The target is a DUF4232 domain-containing protein from Streptomyces.

Target sequence: MRSTSTTSTIMTRATAAPRSTPATRTTAGVAVMAAALLAAGLSASSASATGSAAGDHARKASAAAVPTCKLGGLKVTLDDGGVDPGVRNGMSHAGIYLRFKNTTDHTCLLRGYPGLGLERTDHKALATKAEWGSTWYAKDPGKTNVRVESGDSAWADLAWTQSGTDAVQAGYLKVTPPAETKSATLRFDRLVDWGRLQVTSLADQPPKIG

Starting minibinder: MAKIYVQNSDGEWQFISQAPPAQALENYLDIVENYEDDDDYDWFKLEFETEEEKIEALKAVGLI

The two are predicted to dock like this:
């Protein structure tokens, strides 16, 4: 009979003390390399490492203190970014940018790739295969911290094929900002082969099409 | 692909996103680190297809 595949999980309590979890400590560990740089920057403000450095080190410390963008402070849209729409509507390939506009009055950070989920017109979830990296149209700029000032935007290129062989007819696209648990739902009336979407990392300018 | 879920305060699990195992682990850690306890979630969960996949992802990000 069918052999059962055993999934394996990591679970982290989502309470006021998640910062003490291994995941928080690991992020603090990565943030310890960056936060060691930040903590060294803060500690060095007292003397030995970089305390006398130009104000650009204070800006690095401020950037580390800049909050992650929350969905409620973002307007998420599908946007051609000034590229003629026909450029990314070729034979079987299609694409468009995802635009994350900061609608707050303060700067926030975005880093990494958005989460993606296709839905039917009745909002029932469709199988989705998100592929992070370069798309057919744009080279992945790579993960960086994107400072999004008030009114500014971060951008990702989104691409897929629409030949119809094993196509999934979507009505909506759910888009989850990096490090968020909530999604924006965008009208997305597109045919998507195998439910497969390509998406670049977020950048401070629309990824160059070419 | 590894999958990220949250458990809402009413006990239901909500799918959030999926990605290749090491990338999903990075996203998971970022979600946990940035959580400010303003959404009343009880648990976060990262589900790998196999134990080997989990171990490989943990090694890839330097946790083991």
């Amino acid at each position: 009979m069918r052999s059962t595949s055993t999934t394996s999980t990591i679970m982290t309590r989502a309470t006021a003390a998640p910062r003490s979890t291994p995941a928080t400590r690991t992020t603090a560990g990565v943030a310890v390399m960056a936060a060691a740089l930040l903590a060294a920057g803060l500690s060095a403000s007292s003397a030995s490492a970089t305390g006398s450095a130009a104000g650009d080190h204070a800006r690095k410390a401020s950037a580390a203190a800049v909050p992650t963008c929350k969905l409620g402070g973002l307007k998420v849209t599908l946007d051609d970014g000034g590229v003629d729409p026909g450029v990314r509507n070729g034979m079987s390939h299609a694409g468009i940018y995802l635009r994350f506009k900061n609608t707050t009055d303060h700067t926030c950070l975005l880093r990494g790739y958005p989460g993606l989920g296709l839905e039917r017109t009745d909002h029932k979830a469709l199988a989705t295969k998100a592929e992070w990296g370069s798309t057919w149209y744009a080279k992945d700029p790579g993960k960086t911290n994107v400072r999004v000032e008030s009114g500014d935007s971060a951008w990702a290129d989104l691409a897929w094929t629409q030949s119809g062989t094993d196509a999934v007819q979507a009505g909506y696209l759910k888009v989850t900002p990096p490090a968020e648990t909530k999604s924006a739902t965008l009208r997305f009336d597109r045919l998507v082969d195998w439910g497969r979407l390509q998406v670049t990392s977020l950048a401070d300018q629309p990824p160059k099409i070419g | 692909m590894a999958k990220i879920y949250v458990q809402n305060s009413d006990g239901e699990w909500q799918f959030i996103s999926q990605a290749p195992p090491a990338q999903a682990l990075e996203n998971y850690l970022d979600i946990v680190e940035n959580y400010e306890d303003d959404d009343d979630y009880d648990w976060f969960k990262l589900e790998f297809e196999t134990e080997e996949e989990k171990i490989e992802a943990l090694k890839a990000v330097g946790l083991i």

All structures and binding effects here were computed, not measured, and may be mistaken.

## Round 1: Gln18Glu/Tyr35Phe/Asp42Glu

The starting binder had no reliable docked position, so these residues had no known partners. The swaps were predicted to be neutral. The variant also failed to settle on the target, and the start remained the running best.

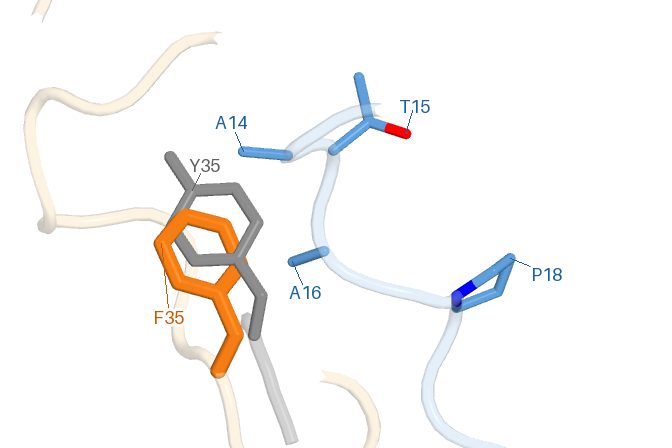
Tyr35Phe near target Ala14, Thr15, Ala16 and Pro18, with old side chains gray, new ones orange and the target blue. These views use one predicted model apiece and draw its polar contacts as dashes; the text goes by what most predictions agree on, which may be fewer bonds.

## Round 2: Met1Leu/Lys45Met/Glu51Val

Again, the old residues had no defined contacts. This variant was a far better predicted binder and became the running best. Leu1 rested against target Ala125 and Leu126, Met45 against Thr9 and Met11, and Val51 against Ser8. Replacing two charges with nonpolar groups probably suited this uncharged target strand, though no swap was tested alone.

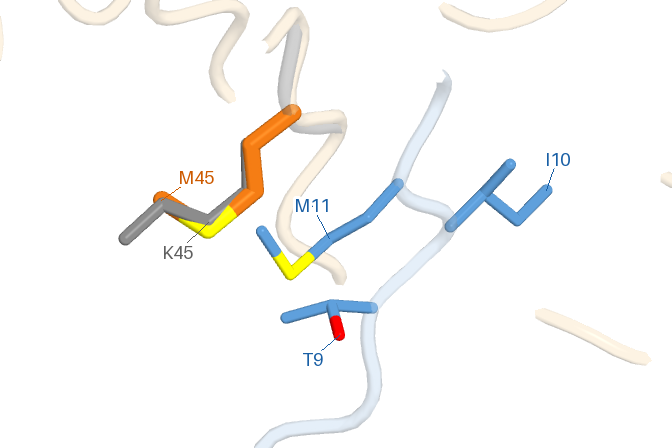
Lys45Met beside target Thr9, Ile10 and Met11.

## Round 3: Asn8Ile/Phe15Glu/Asp42Gln

Asn8 touched target Ala179, Phe15 lay against Gly117, Lys174 and Thr176, and Asp42 made a backbone hydrogen bond with Ala14. The swaps were expected to reduce affinity sharply. No dependable pose remained, perhaps because glutamate could not replace the ring's broad packing surface.

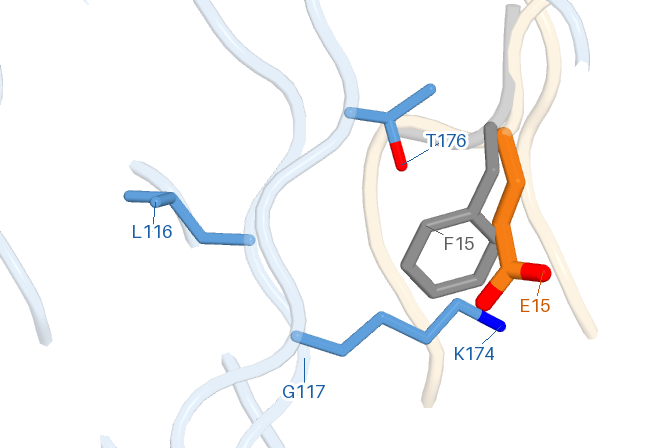
Phe15Glu with target Leu116, Gly117, Lys174 and Thr176.

## Round 4: Glu12Gln/Ala19Arg/Asp37Glu

Glu12 and Ala19 only grazed the target, while Asp37 contacted its Thr15 and hydrogen-bonded to the Ala16 backbone. A much poorer predicted binder resulted. The longer Glu37 lost that bond, and Arg19 came close to target Lys129, where like charges may have repelled.

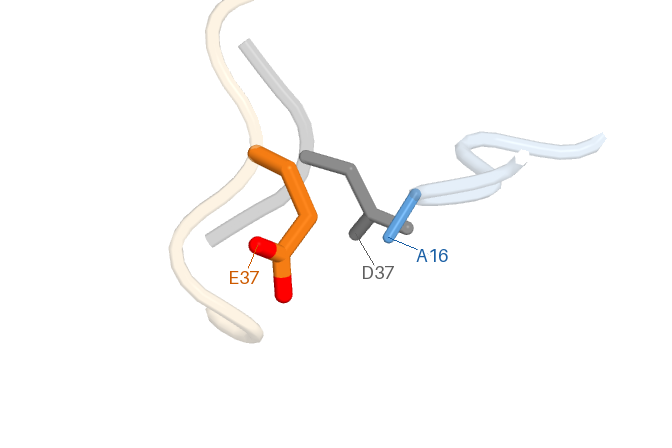
Asp37Glu beside target Ala16.

## Round 5: Leu1Met/Ile16Tyr/Ala19His

Leu1 touched target Ala125 and Leu126, and Ala19 brushed Ala127 and Thr128. Ile16 paired its backbone with target Leu116 and leaned on Trp132. The set was predicted to be strongly deleterious. Tyr16 kept the pairing but left Trp132, and neither Met1 nor His19 held a contact, so lost packing was a plausible cause.

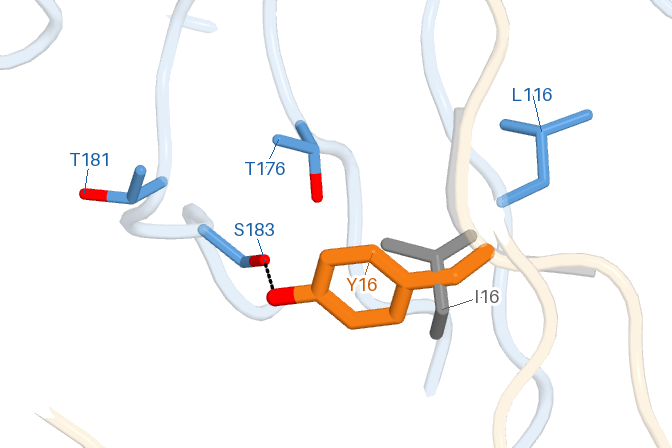
Ile16Tyr with target Leu116, Thr176, Thr181 and Ser183.

## Round 6: Tyr35Trp/Leu46Arg/Phe48Tyr

Tyr35 touched target Ala14. Leu46 and Phe48 both packed against target Ile10, with backbone bonds to Ile10 and Ser8 respectively. Affinity was expected to fall steeply. The binder shifted, Trp35 met target Val30, and positions 46 and 48 disengaged. More polar side chains probably fitted poorly around Ile10.

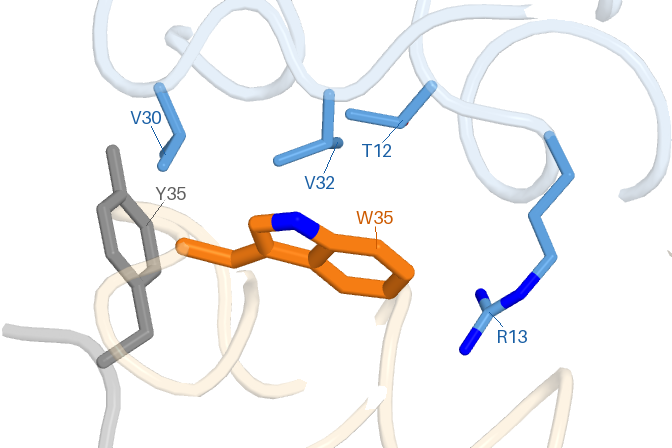
Tyr35Trp with target Thr12, Arg13, Val30 and Val32.

## Round 7: Ile16Val/Leu46Asn/Val51Leu

The outgoing residues rested on target Trp132, Ile10 and Ser8, respectively. This too was a far poorer predicted binder. Val16 preserved its contacts, but Asn46 and Leu51 lost theirs as the pose moved. A second polar replacement for Leu46 had gone badly, suggesting a need for nonpolar packing there.

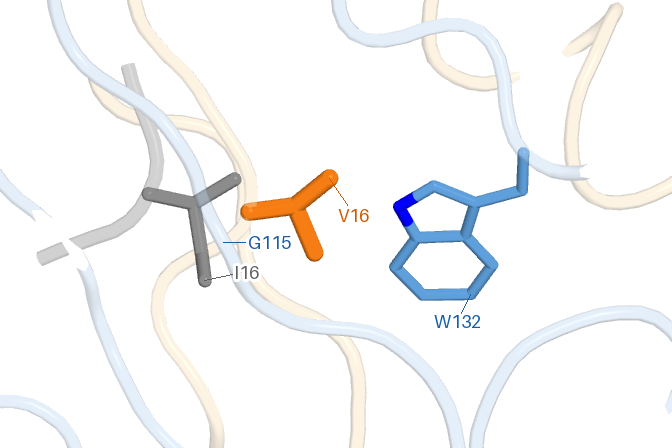
Ile16Val beside target Gly115 and Trp132.

## Round 8: Asp42Asn/Glu47Arg/Phe48Trp

Asp42 bonded to target Ala14, Glu47 touched Thr7 and Thr9, and Phe48 engaged Ser8 and Ile10. The predicted effect was neutral, leaving the running best unchanged. Asn42 and Trp48 kept their backbone bonds, Trp48 still covered Ile10, and Arg47 hydrogen-bonded to Thr7. Intact strand pairing likely explained the tolerance.

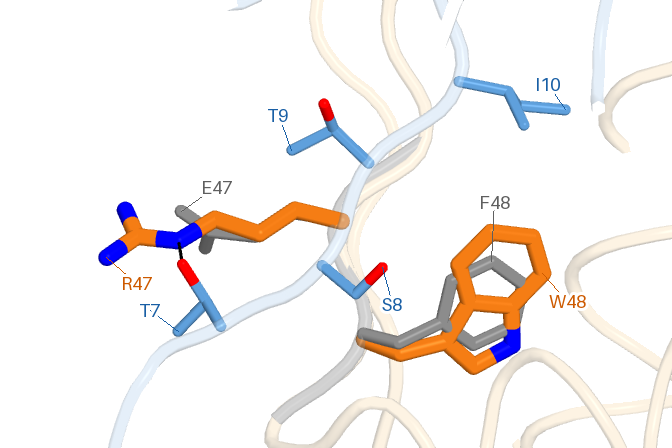
Phe48Trp and Glu47Arg along target Thr7, Ser8, Thr9 and Ile10.

## Round 9: Glu12Arg/Asp30Ala

Glu12 skimmed target Lys70, Ala179 and Thr181, and Asp30 just reached Lys129. Little change in affinity was expected, and the pair was not kept. Arg12 touched Ala179 while Ala30 made no lasting contact; both positions seemed peripheral.

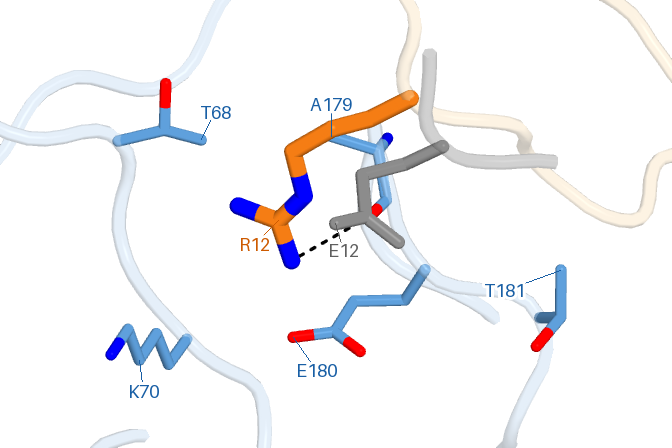
Glu12Arg near target Thr68, Lys70, Ala179, Glu180 and Thr181.

## Round 10: Phe15Tyr/Ile16Phe/Val51Glu

Phe15 sat on target Gly117, Lys174 and Thr176, Ile16 on Trp132, and Val51 on Ser8. Together the swaps were predicted to be highly deleterious. Phe16 still reached Trp132 and Glu51 hydrogen-bonded to Ser8, but Tyr15 made only glancing contacts. Its hydroxyl may have prevented a close fit.

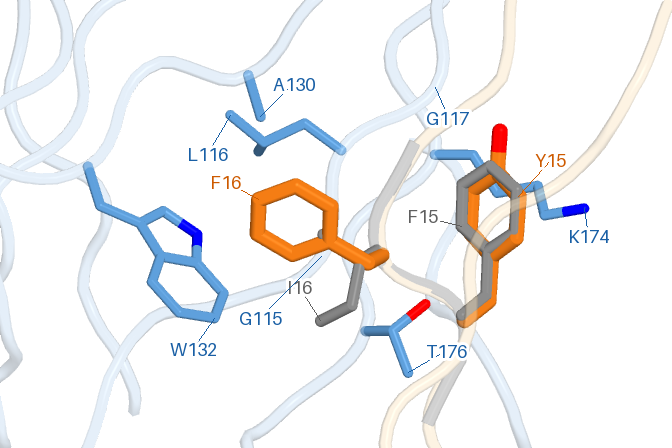
Phe15Tyr and Ile16Phe with target Gly115, Leu116, Gly117, Ala130, Trp132, Lys174 and Thr176.

## Round 11: Ala19Phe/Glu47Ala

Ala19 lightly touched target Ala127 and Thr128, and Glu47 lay across Thr7 and Thr9. The variant was a much poorer predicted binder, with no convincing pose. All three larger residues at 19 had now appeared in losing designs, hinting at limited room, although trimming Glu47 could also have hurt.

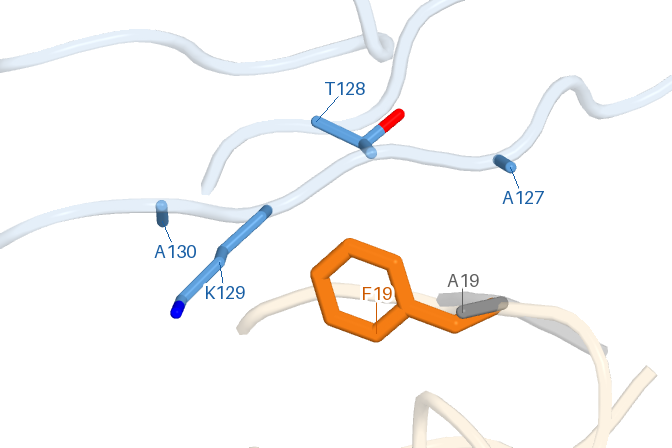
Ala19Phe beside target Ala127, Thr128, Lys129 and Ala130.

## Round 12: Gln23Ile/Phe44Asp/Val51Phe

Gln23 grazed target Ala127 and Trp194, Phe44 paired with Thr12 and covered Ala14, and Val51 touched Ser8. These swaps were expected to reduce affinity greatly. Asp44 gained a hydrogen bond to Thr12 but left Ala14, and binder Tyr28 and Val32 lost interactions with Thr12. The ring may have supported that whole cluster.

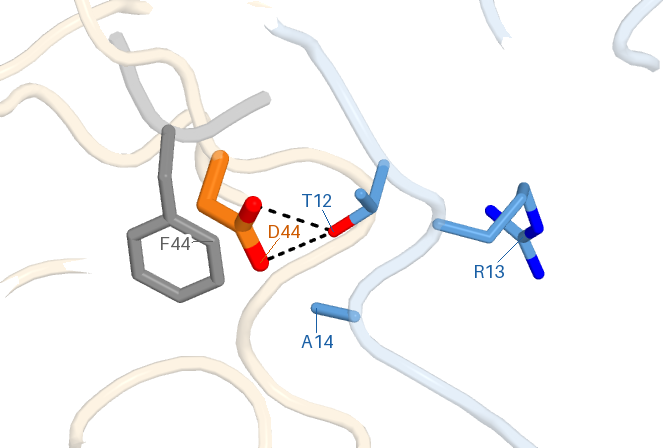
Phe44Asp beside target Thr12, Arg13 and Ala14.

## Round 13: Glu36Ile/Asp42Glu

Glu36 had no stable partner, and Asp42 offered only its backbone bond to target Ala14. The pair was predicted to be beneficial and became the running best. Ile36 packed against target Ala14 and Thr15, bonding to Thr15 through its backbone. Glu42 added a salt bridge to target Arg13, probably thanks to its extra length. Either swap could have driven the gain; Asp42Glu had not rescued the undocked binder in round 1.

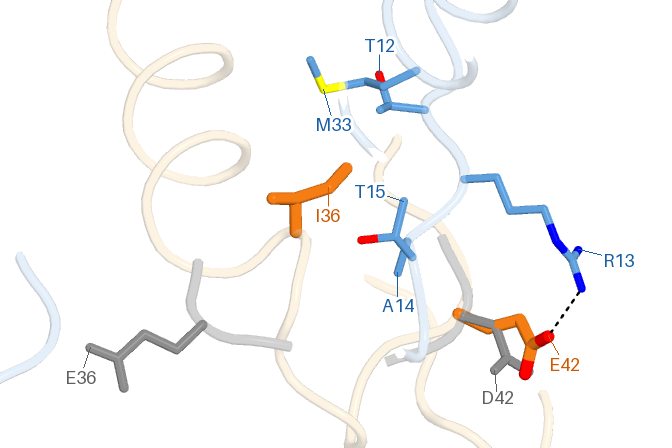
Asp42Glu and Glu36Ile with target Thr12, Arg13, Ala14, Thr15 and Met33.

## Round 14: Gln18Phe/Asp40Gly/Met45Leu

Gln18 hydrogen-bonded to the target's Leu126 backbone, Asp40 formed salt bridges with Arg111 and Lys143, and Met45 touched Thr9 and Met11. Predicted binding became far poorer. The pose shifted, and although Leu45 kept its partners, Phe18 could not make the side-chain hydrogen bond and Gly40 lost both bridges. Those polar losses were the likeliest cause.

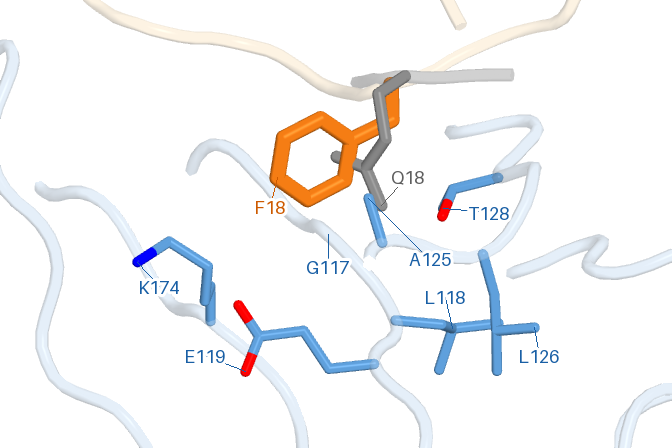
Gln18Phe among target Gly117, Leu118, Glu119, Ala125, Leu126, Thr128 and Lys174.

## Round 15: Val6Tyr/Ser17Val/Glu42Met

Val6 packed against target Trp132, Ser17 brushed Leu116, Thr128 and Ala130, and Glu42 bridged to Arg13. A large drop in affinity was expected, and no reliable pose survived. Methionine could not form the salt bridge, and tyrosine may have crowded Trp132.

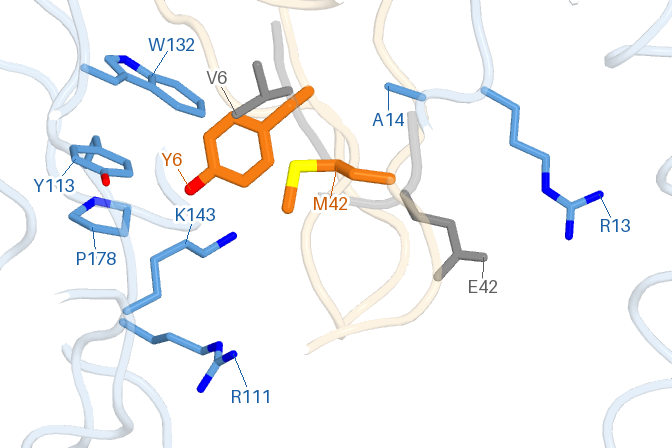
Glu42Met and Val6Tyr with target Arg13, Ala14, Arg111, Tyr113, Trp132, Lys143 and Pro178.

## What the predictions favor

The best design came from round 13 and carried Met1Leu/Glu36Ile/Asp42Glu/Lys45Met/Glu51Val. It had a confidently modelled interface and was a far better predicted binder than the start.

Final sequence: LAKIYVQNSDGEWQFISQAPPAQALENYLDIVENYIDDDDYEWFMLEFETVEEKIEALKAVGLI

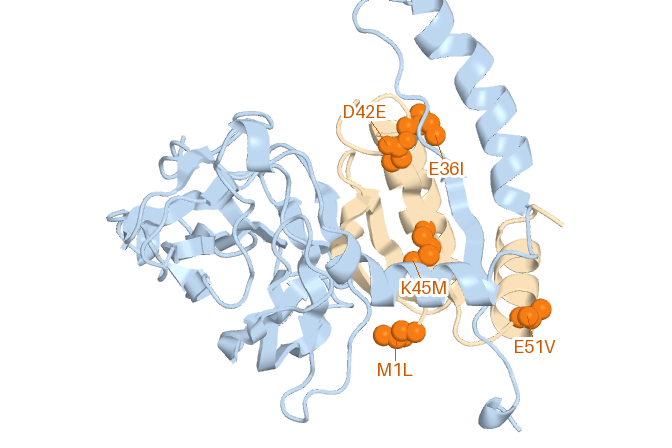
The final complex, with the target pale blue, the binder pale orange and side chains that differ from the start as orange spheres.

Because swaps came in groups, single-position preferences are inferences. The predictions favor backbone pairing on two fronts: binder residues 42 to 48 along target Ser8 to Ala14, and Trp13, Phe15, Ile16 and Gln18 with target Glu180, Leu116 and Thr128.

Around those bonds, they favor mostly nonpolar binder side chains: phenylalanine at 15 and 44, leucine at 46, phenylalanine or tryptophan at 48, and methionine at 45. Branched ones suit the remaining patches, with Val6 and Ile16 on target Trp132, Ile36 on Ala14 and Thr15, and Val51 on Ser8.

Polar groups are favored where they have partners: binder Asp38, Asp40 and Glu42 facing target Lys143, Arg111 and Arg13, and Gln18 reaching the Leu126 backbone. The predictions argue against removing those groups, enlarging binder Ala19, or adding polarity at binder positions 15, 44 and 46.